The target was a DUF1040 family protein.

Target sequence: MYTDLTWKTLHRVINQTISDMLDEQQTLNVPSLRARLHDMAEKEDDELMVLCYWQASKILTRLPATVTATQLIEAARHAFRTPLDHDLL

Starting minibinder sequence: SDEEMKEITIDLLEELEEQGEPVSLFEALEMIAEKLKENGISEEDTIRVGRSIFVNAVRIVLLEN

A model of the two together, with the target as the first chain:
Amino acid sequence: MYTDLTWKTLHRVINQTISDMLDEQQTLNVPSLRARLHDMAEKEDDELMVLCYWQASKILTRLPATVTATQLIEAARHAFRTPLDHDLL
Amino acid sequence: SDEEMKEITIDLLEELEEQGEPVSLFEALEMIAEKLKENGISEEDTIRVGRSIFVNAVRIVLLEN
């Protein structure tokens, strides 16, 4: 029950963070993304958003170095579905 | 177009799937980006697609183990 709402928020936070890092031409990898999320958490006044930033950082530590092509195909199919989680397109 | 990008991306990933080897997530994203650019997809759209695939891969890897 809680998972879909949590993922919508995490999806948005991670997308925003990646977009900001790419605009700044920063190297994008798990350590740099986590470092950015930690910095955002330190500057955030909203305690729920602080928790979201830390949750996003924690979940990234569970990512294996490699994934299967099957998982990537499924990720791509979700990325090209109707954007339930994309408010602005 | 989104359909064009989807077709290009899925075709590339299906080739990787036939190989059956685990792939680095970020290497795969780079391969997708290069393939999209080779097919004339804008840099803006290429970045947008890569972001979305990355985030969905995180979701799937952690939820569908």

All structures and binding outcomes here were predicted by computer rather than measured.

## Variant 1: Glu43→Arg

Relative to the parent (the best design so far, here the starting binder), Glu43→Arg did not alter the predicted association with the target. Neither side chain made a stable target contact from this spot in helix 3, which probably explains why reversing the charge mattered so little. The swap was not kept.

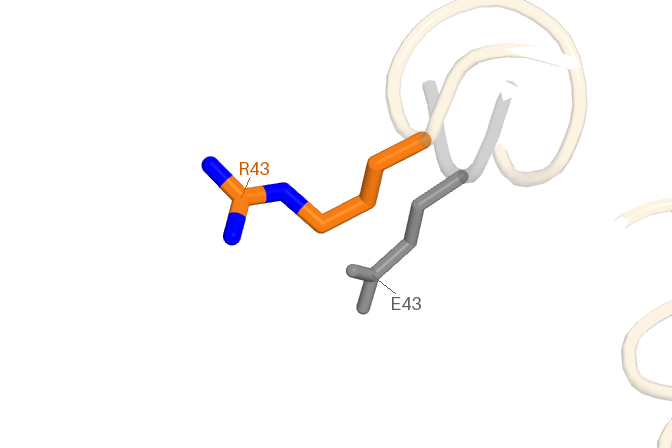
Glu43→Arg, with the old side chain gray and the new one orange; target residues, blue in close-ups, are too distant to appear here. Dashes in these pictures mark polar contacts in a single prediction; the description keeps to bonds found in a majority of the models.

## Variant 2: Lys6→Glu

The Lys6→Glu variant was predicted to bind about as tightly as the parent, which stayed in place. Both residues rested against target Phe80 from helix 1. That contact may rely on the carbon stem that lysine and glutamate share, whatever the charge at the tip.

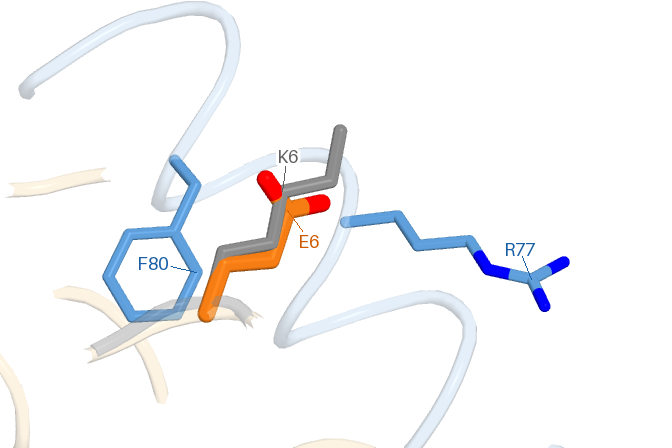
Lys6→Glu beside target Arg77 and Phe80.

## Variant 3: Glu64→Lys

The computed effect of Glu64→Lys on binding was neutral. At the end of helix 3, the glutamate had sat near the similarly charged target Glu74, and lysine replaced that pairing with a salt bridge. Water competes for charged groups, so the bridge may have been worth little. The parent kept Glu64.

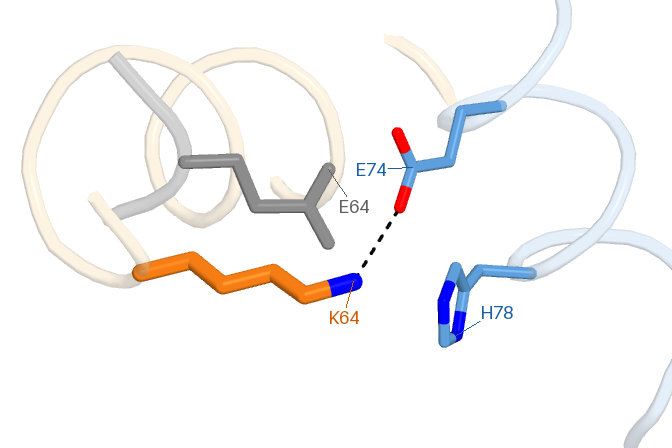
Glu64→Lys with target Glu74 and His78, the old binder superimposed on the new pose.

## Variant 4: Val61→Ala

Computationally, the binder carrying Val61→Ala bound less well than the parent. In helix 3, valine had nestled against target Pro64 and Val67, whereas alanine reached only Pro64. Neighboring binder Leu62 also lost touch with target Arg62. The branched side chain seemed to provide useful nonpolar packing, and it was retained.

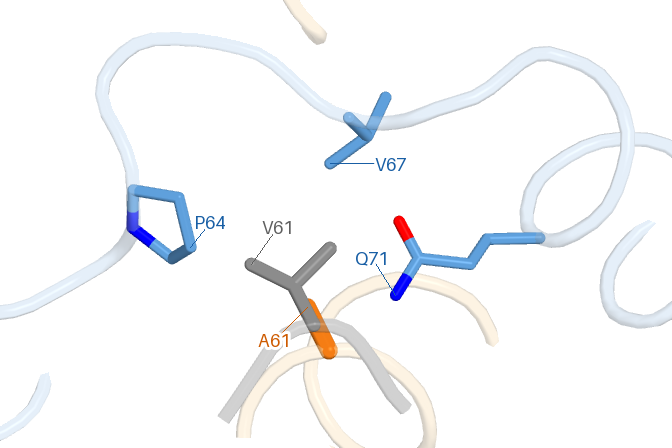
Val61→Ala near target Pro64, Val67 and Gln71.

## Variant 5: Val55→Ala

Compared with the parent, Val55→Ala left the modelled association essentially unchanged. This helix 3 position kept its contact with target His11 but lost target Ile14, while binder Val58 lost target Leu63. Those losses were apparently cheap or offset in this setting. The swap was set aside.

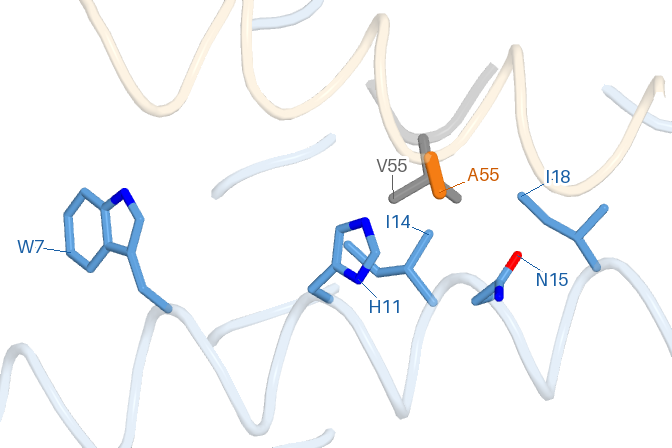
Val55→Ala among target Trp7, His11, Ile14, Asn15 and Ile18.

## Variant 6: Val58→Arg

The Val58→Arg variant was predicted to bind far less tightly than the parent and was dropped. Valine in helix 3 had lain against target Leu63. With arginine, the binder could not be placed reliably, so its new contacts were unknown. A long, charged side chain plausibly did not fit this largely nonpolar site.

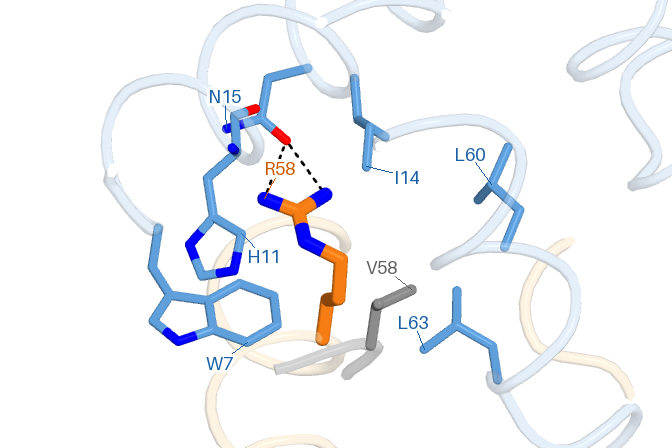
Val58→Arg with target residues including Ile14, Leu60 and Leu63.

## Variant 7: Asn56→Tyr

Asn56→Tyr had a neutral effect on predicted binding. From helix 3, asparagine had met target Ala75 and His78, and the larger tyrosine reached target Ala79 as well. Covering more surface brought no evident benefit here, so the parent stood.

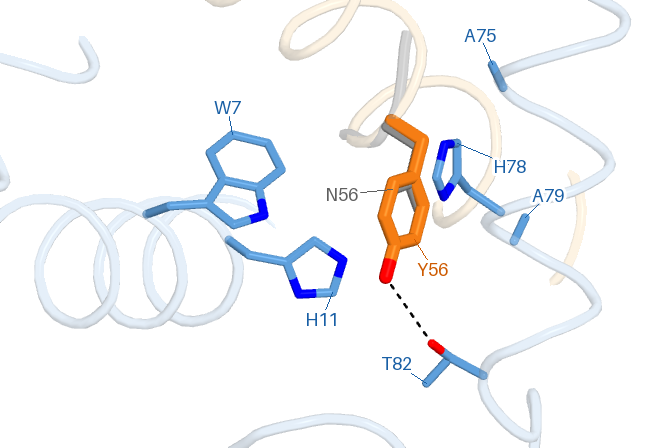
Asn56→Tyr with target residues including Ala75, His78 and Ala79.

## Variant 8: Ala28→Ile

In the calculations, the binder with Ala28→Ile bound less favorably than the parent. Alanine in helix 2 had only grazed target Leu72, while isoleucine pressed against it. The added contact did not explain the decline, though the bulkier, branched side chain may have crowded its surroundings. Alanine stayed.

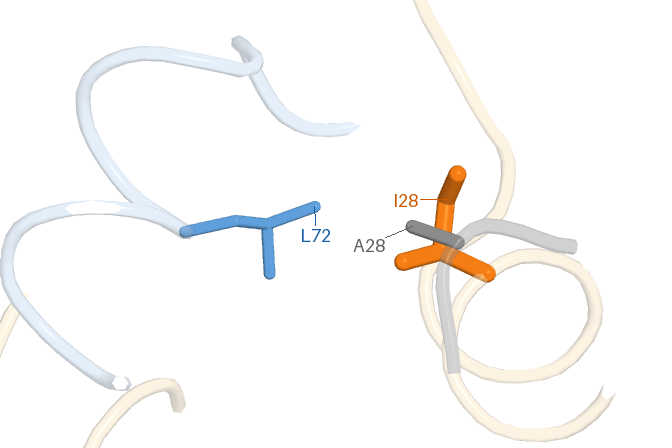
Ala28→Ile next to target Leu72.

## Variant 9: Arg48→Lys

Against the parent, Arg48→Lys made no appreciable difference to the predicted association. Arginine in helix 3 had brushed target Leu89; lysine settled on target Leu84, and binder Val58 lost contact with target Leu63. The swap preserved a long, positive side chain, perhaps why it was tolerated, but it was not adopted.

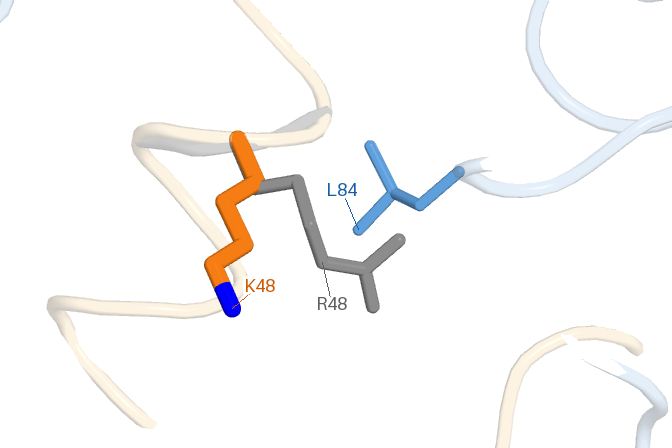
Arg48→Lys near target Leu84, with the old binder overlaid on the new pose.

## Variant 10: Ile10→Phe

The Ile10→Phe variant was expected to bind about as tightly as the parent. In helix 1, phenylalanine turned glancing contacts with target Ile73, Ala76 and Arg77 into fuller packing. There seemed to be room for a ring, but the contacts did not reveal why it earned nothing. The parent was unchanged.

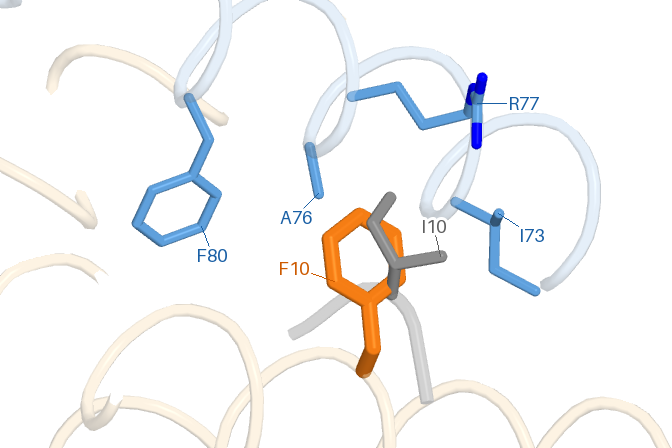
Ile10→Phe facing target Ile73, Ala76, Arg77 and Phe80.

## Variant 11: Leu63→Ala

The modelled effect of the binder swap Leu63→Ala was neutral. Leucine, near the end of helix 3, had leaned on target Trp7, and alanine made no lasting target contact. This particular packing therefore looked dispensable, although the parent kept its leucine.

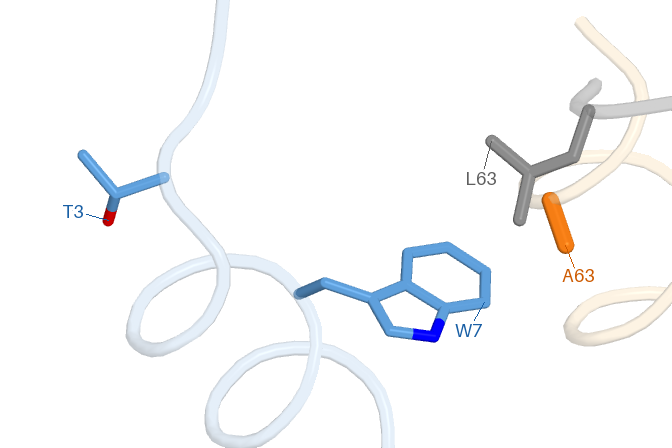
Binder Leu63→Ala near target Thr3 and Trp7.

## Variant 12: Arg51→Ala

Computationally, the binder carrying Arg51→Ala bound more favorably than the parent. Arginine in helix 3 had contacted target Ile18 and Ser19, with a hydrogen bond to the serine. Alanine gave up that bond and sat against target Asn15 and Ile18. Meanwhile, binder Ile47 gained contact with target Ser19 and Asp23, and binder Ser52 lost target Ala79.

Removing the long side chain may have let the two helices fit together better, outweighing the lost hydrogen bond. This variant became the parent.

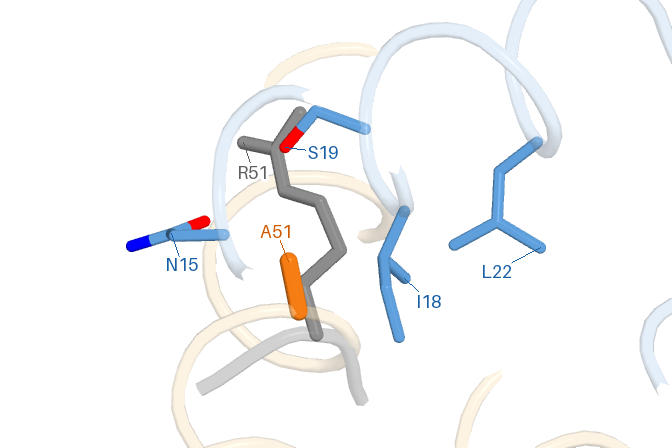
Arg51→Ala opposite target Asn15, Ile18, Ser19 and Leu22.

## Variant 13: Leu13→Pro

Relative to the new parent, Leu13→Pro greatly weakened the predicted association. Leucine had joined helix 1 to target Leu72 and Ile73, and the proline variant gave no trustworthy bound structure. Proline lacks the backbone NH that a helix uses for hydrogen bonding, so the swap could have disrupted the helix as well as the nonpolar contact. It was discarded.

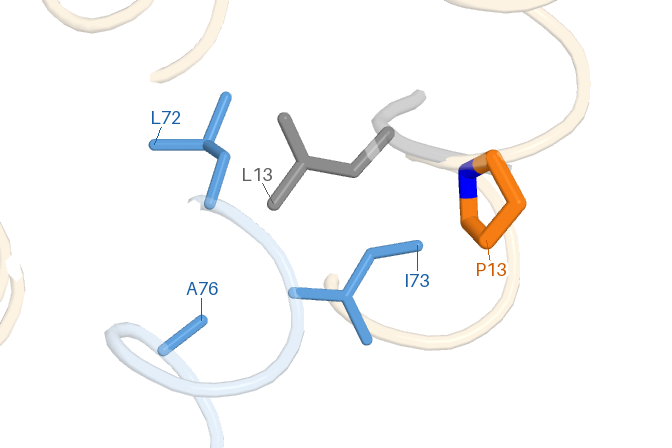
Leu13→Pro with target Leu72, Ile73 and Ala76.

## Variant 14: Phe26→Ser

The Phe26→Ser variant was predicted to bind much less tightly than the parent. From helix 2, the ring had covered target Leu28, Asn29, Val30 and Leu33, whereas serine held no steady contact. Binder Ala51 also lost target Asn15, though binder Val61 gained target Leu63. A small polar group apparently could not replace the ring on this mostly hydrophobic patch, so Phe26 remained.

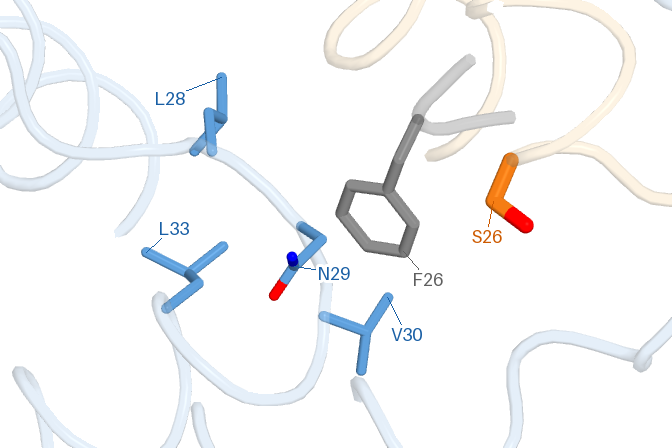
Phe26→Ser beside target Leu28, Asn29, Val30 and Leu33.

## Variant 15: Val55→Ala

On the parent containing Ala51, the predicted effect of Val55→Ala on binding was positive. Alanine preserved valine's contacts with target His11, Ile14 and Asn15. Elsewhere, binder Ala28 met target Leu72, binder Ser52 regained target Ala79, and binder Asn56 formed a hydrogen bond to target His11.

The same swap had been neutral in variant 5, whose parent differed only in having Arg51. Positions 51 and 55 lie a turn apart on helix 3, so trimming the second may have helped the helix settle only once the first was small. Both alanines were carried forward.

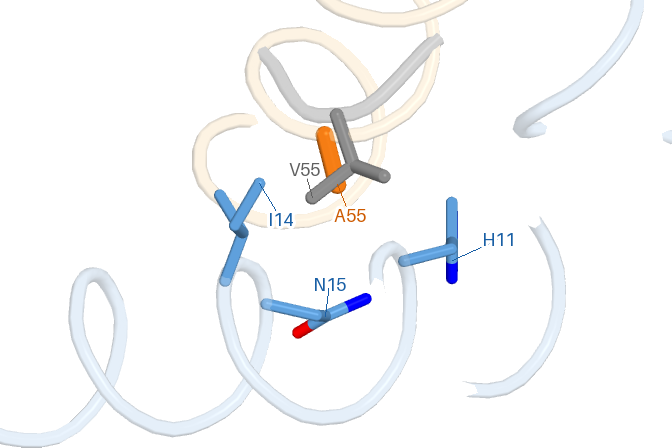
Val55→Ala opposite target His11, Ile14 and Asn15.

## Variant 16: Val23→Trp

As modelled, the binder with Val23→Trp bound comparably to the parent. This loop position kept its backbone hydrogen bond to the backbone of target Val67, an interaction that needs no particular side chain and may explain the tolerance. Binder Glu17 lost target Ile73 and binder Phe54 lost target Leu60, without evident net cost. Valine was retained.

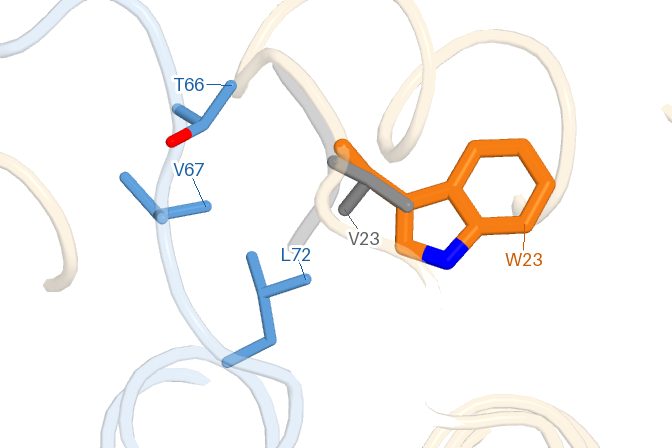
Val23→Trp near target Thr66, Val67 and Leu72.

## Variant 17: Leu25→Phe

Compared with the parent, Leu25→Phe weakened the computed association. In that parent, the helix 2 leucine only skimmed target Val67 and Leu72. Phenylalanine packed against target Leu63 and Val67 and added a backbone hydrogen bond to target Ala65, but binder Ala28 lost target Leu72. The ring may have nudged helix 2 out of place, although the contacts alone did not settle the cause. The swap was rejected.

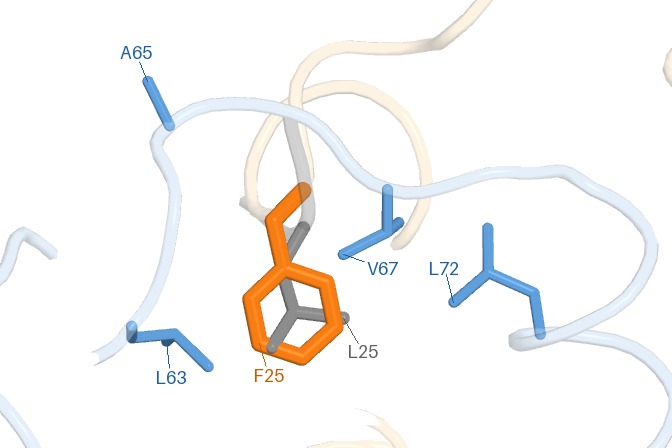
Leu25→Phe among target Leu63, Ala65, Val67 and Leu72.

## Variant 18: Ala33→Lys

The Ala33→Lys variant was predicted to bind more tightly than the parent. Alanine in helix 2 had made no consistent target contact, whereas lysine reached target Leu22. Binder Leu25 also regained target Leu63, while binder Ser52 and Phe54 lost target Ala79 and Leu60, respectively. Lysine's long carbon stem probably supplied nonpolar packing while leaving its charged tip in water. The swap was kept.

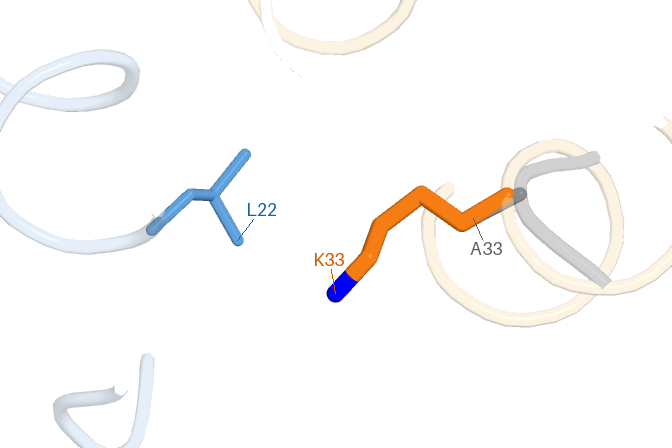
Ala33→Lys next to target Leu22.

## What the predictions favored

The best design combined Ala33→Lys, Arg51→Ala and Val55→Ala, and was predicted to bind far better than the starting binder, with a confidently modelled interface.

Final sequence: SDEEMKEITIDLLEELEEQGEPVSLFEALEMIKEKLKENGISEEDTIRVGASIFANAVRIVLLEN

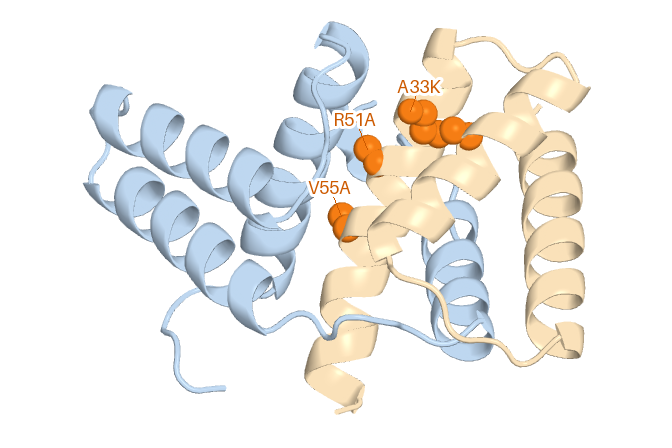
The whole final complex, with the target pale blue, the binder pale orange, and binder Lys33, Ala51 and Ala55 side chains as orange spheres.

The predictions favored hydrophobic anchors on all three binder helices: Leu13 against target Leu72 and Ile73, the Phe26 ring over target Leu28, Val30 and Leu33, Val58 against target Leu63, and Val61 against target Pro64 and Val67. The evidence for Leu13 and Val58 was less specific, since each was tested only with a drastic swap.

Facing the target helix that carries His11, Asn15 and Ile18, small side chains were preferred: alanine at binder position 51 and, once that was present, at 55. Binder position 33 benefited from lysine, long enough to reach target Leu22.

The binder changes to avoid were proline at 13, a small polar residue at 26, arginine at 58, trimming Val61, and the added bulk of phenylalanine at 25 or isoleucine at 28. Charge reversals at 6, 43 and 64 and added rings at 10, 23 and 56 brought no predicted gain. Overall, the predictions favored keeping the nonpolar anchors intact and matching side-chain size to the space the target offered.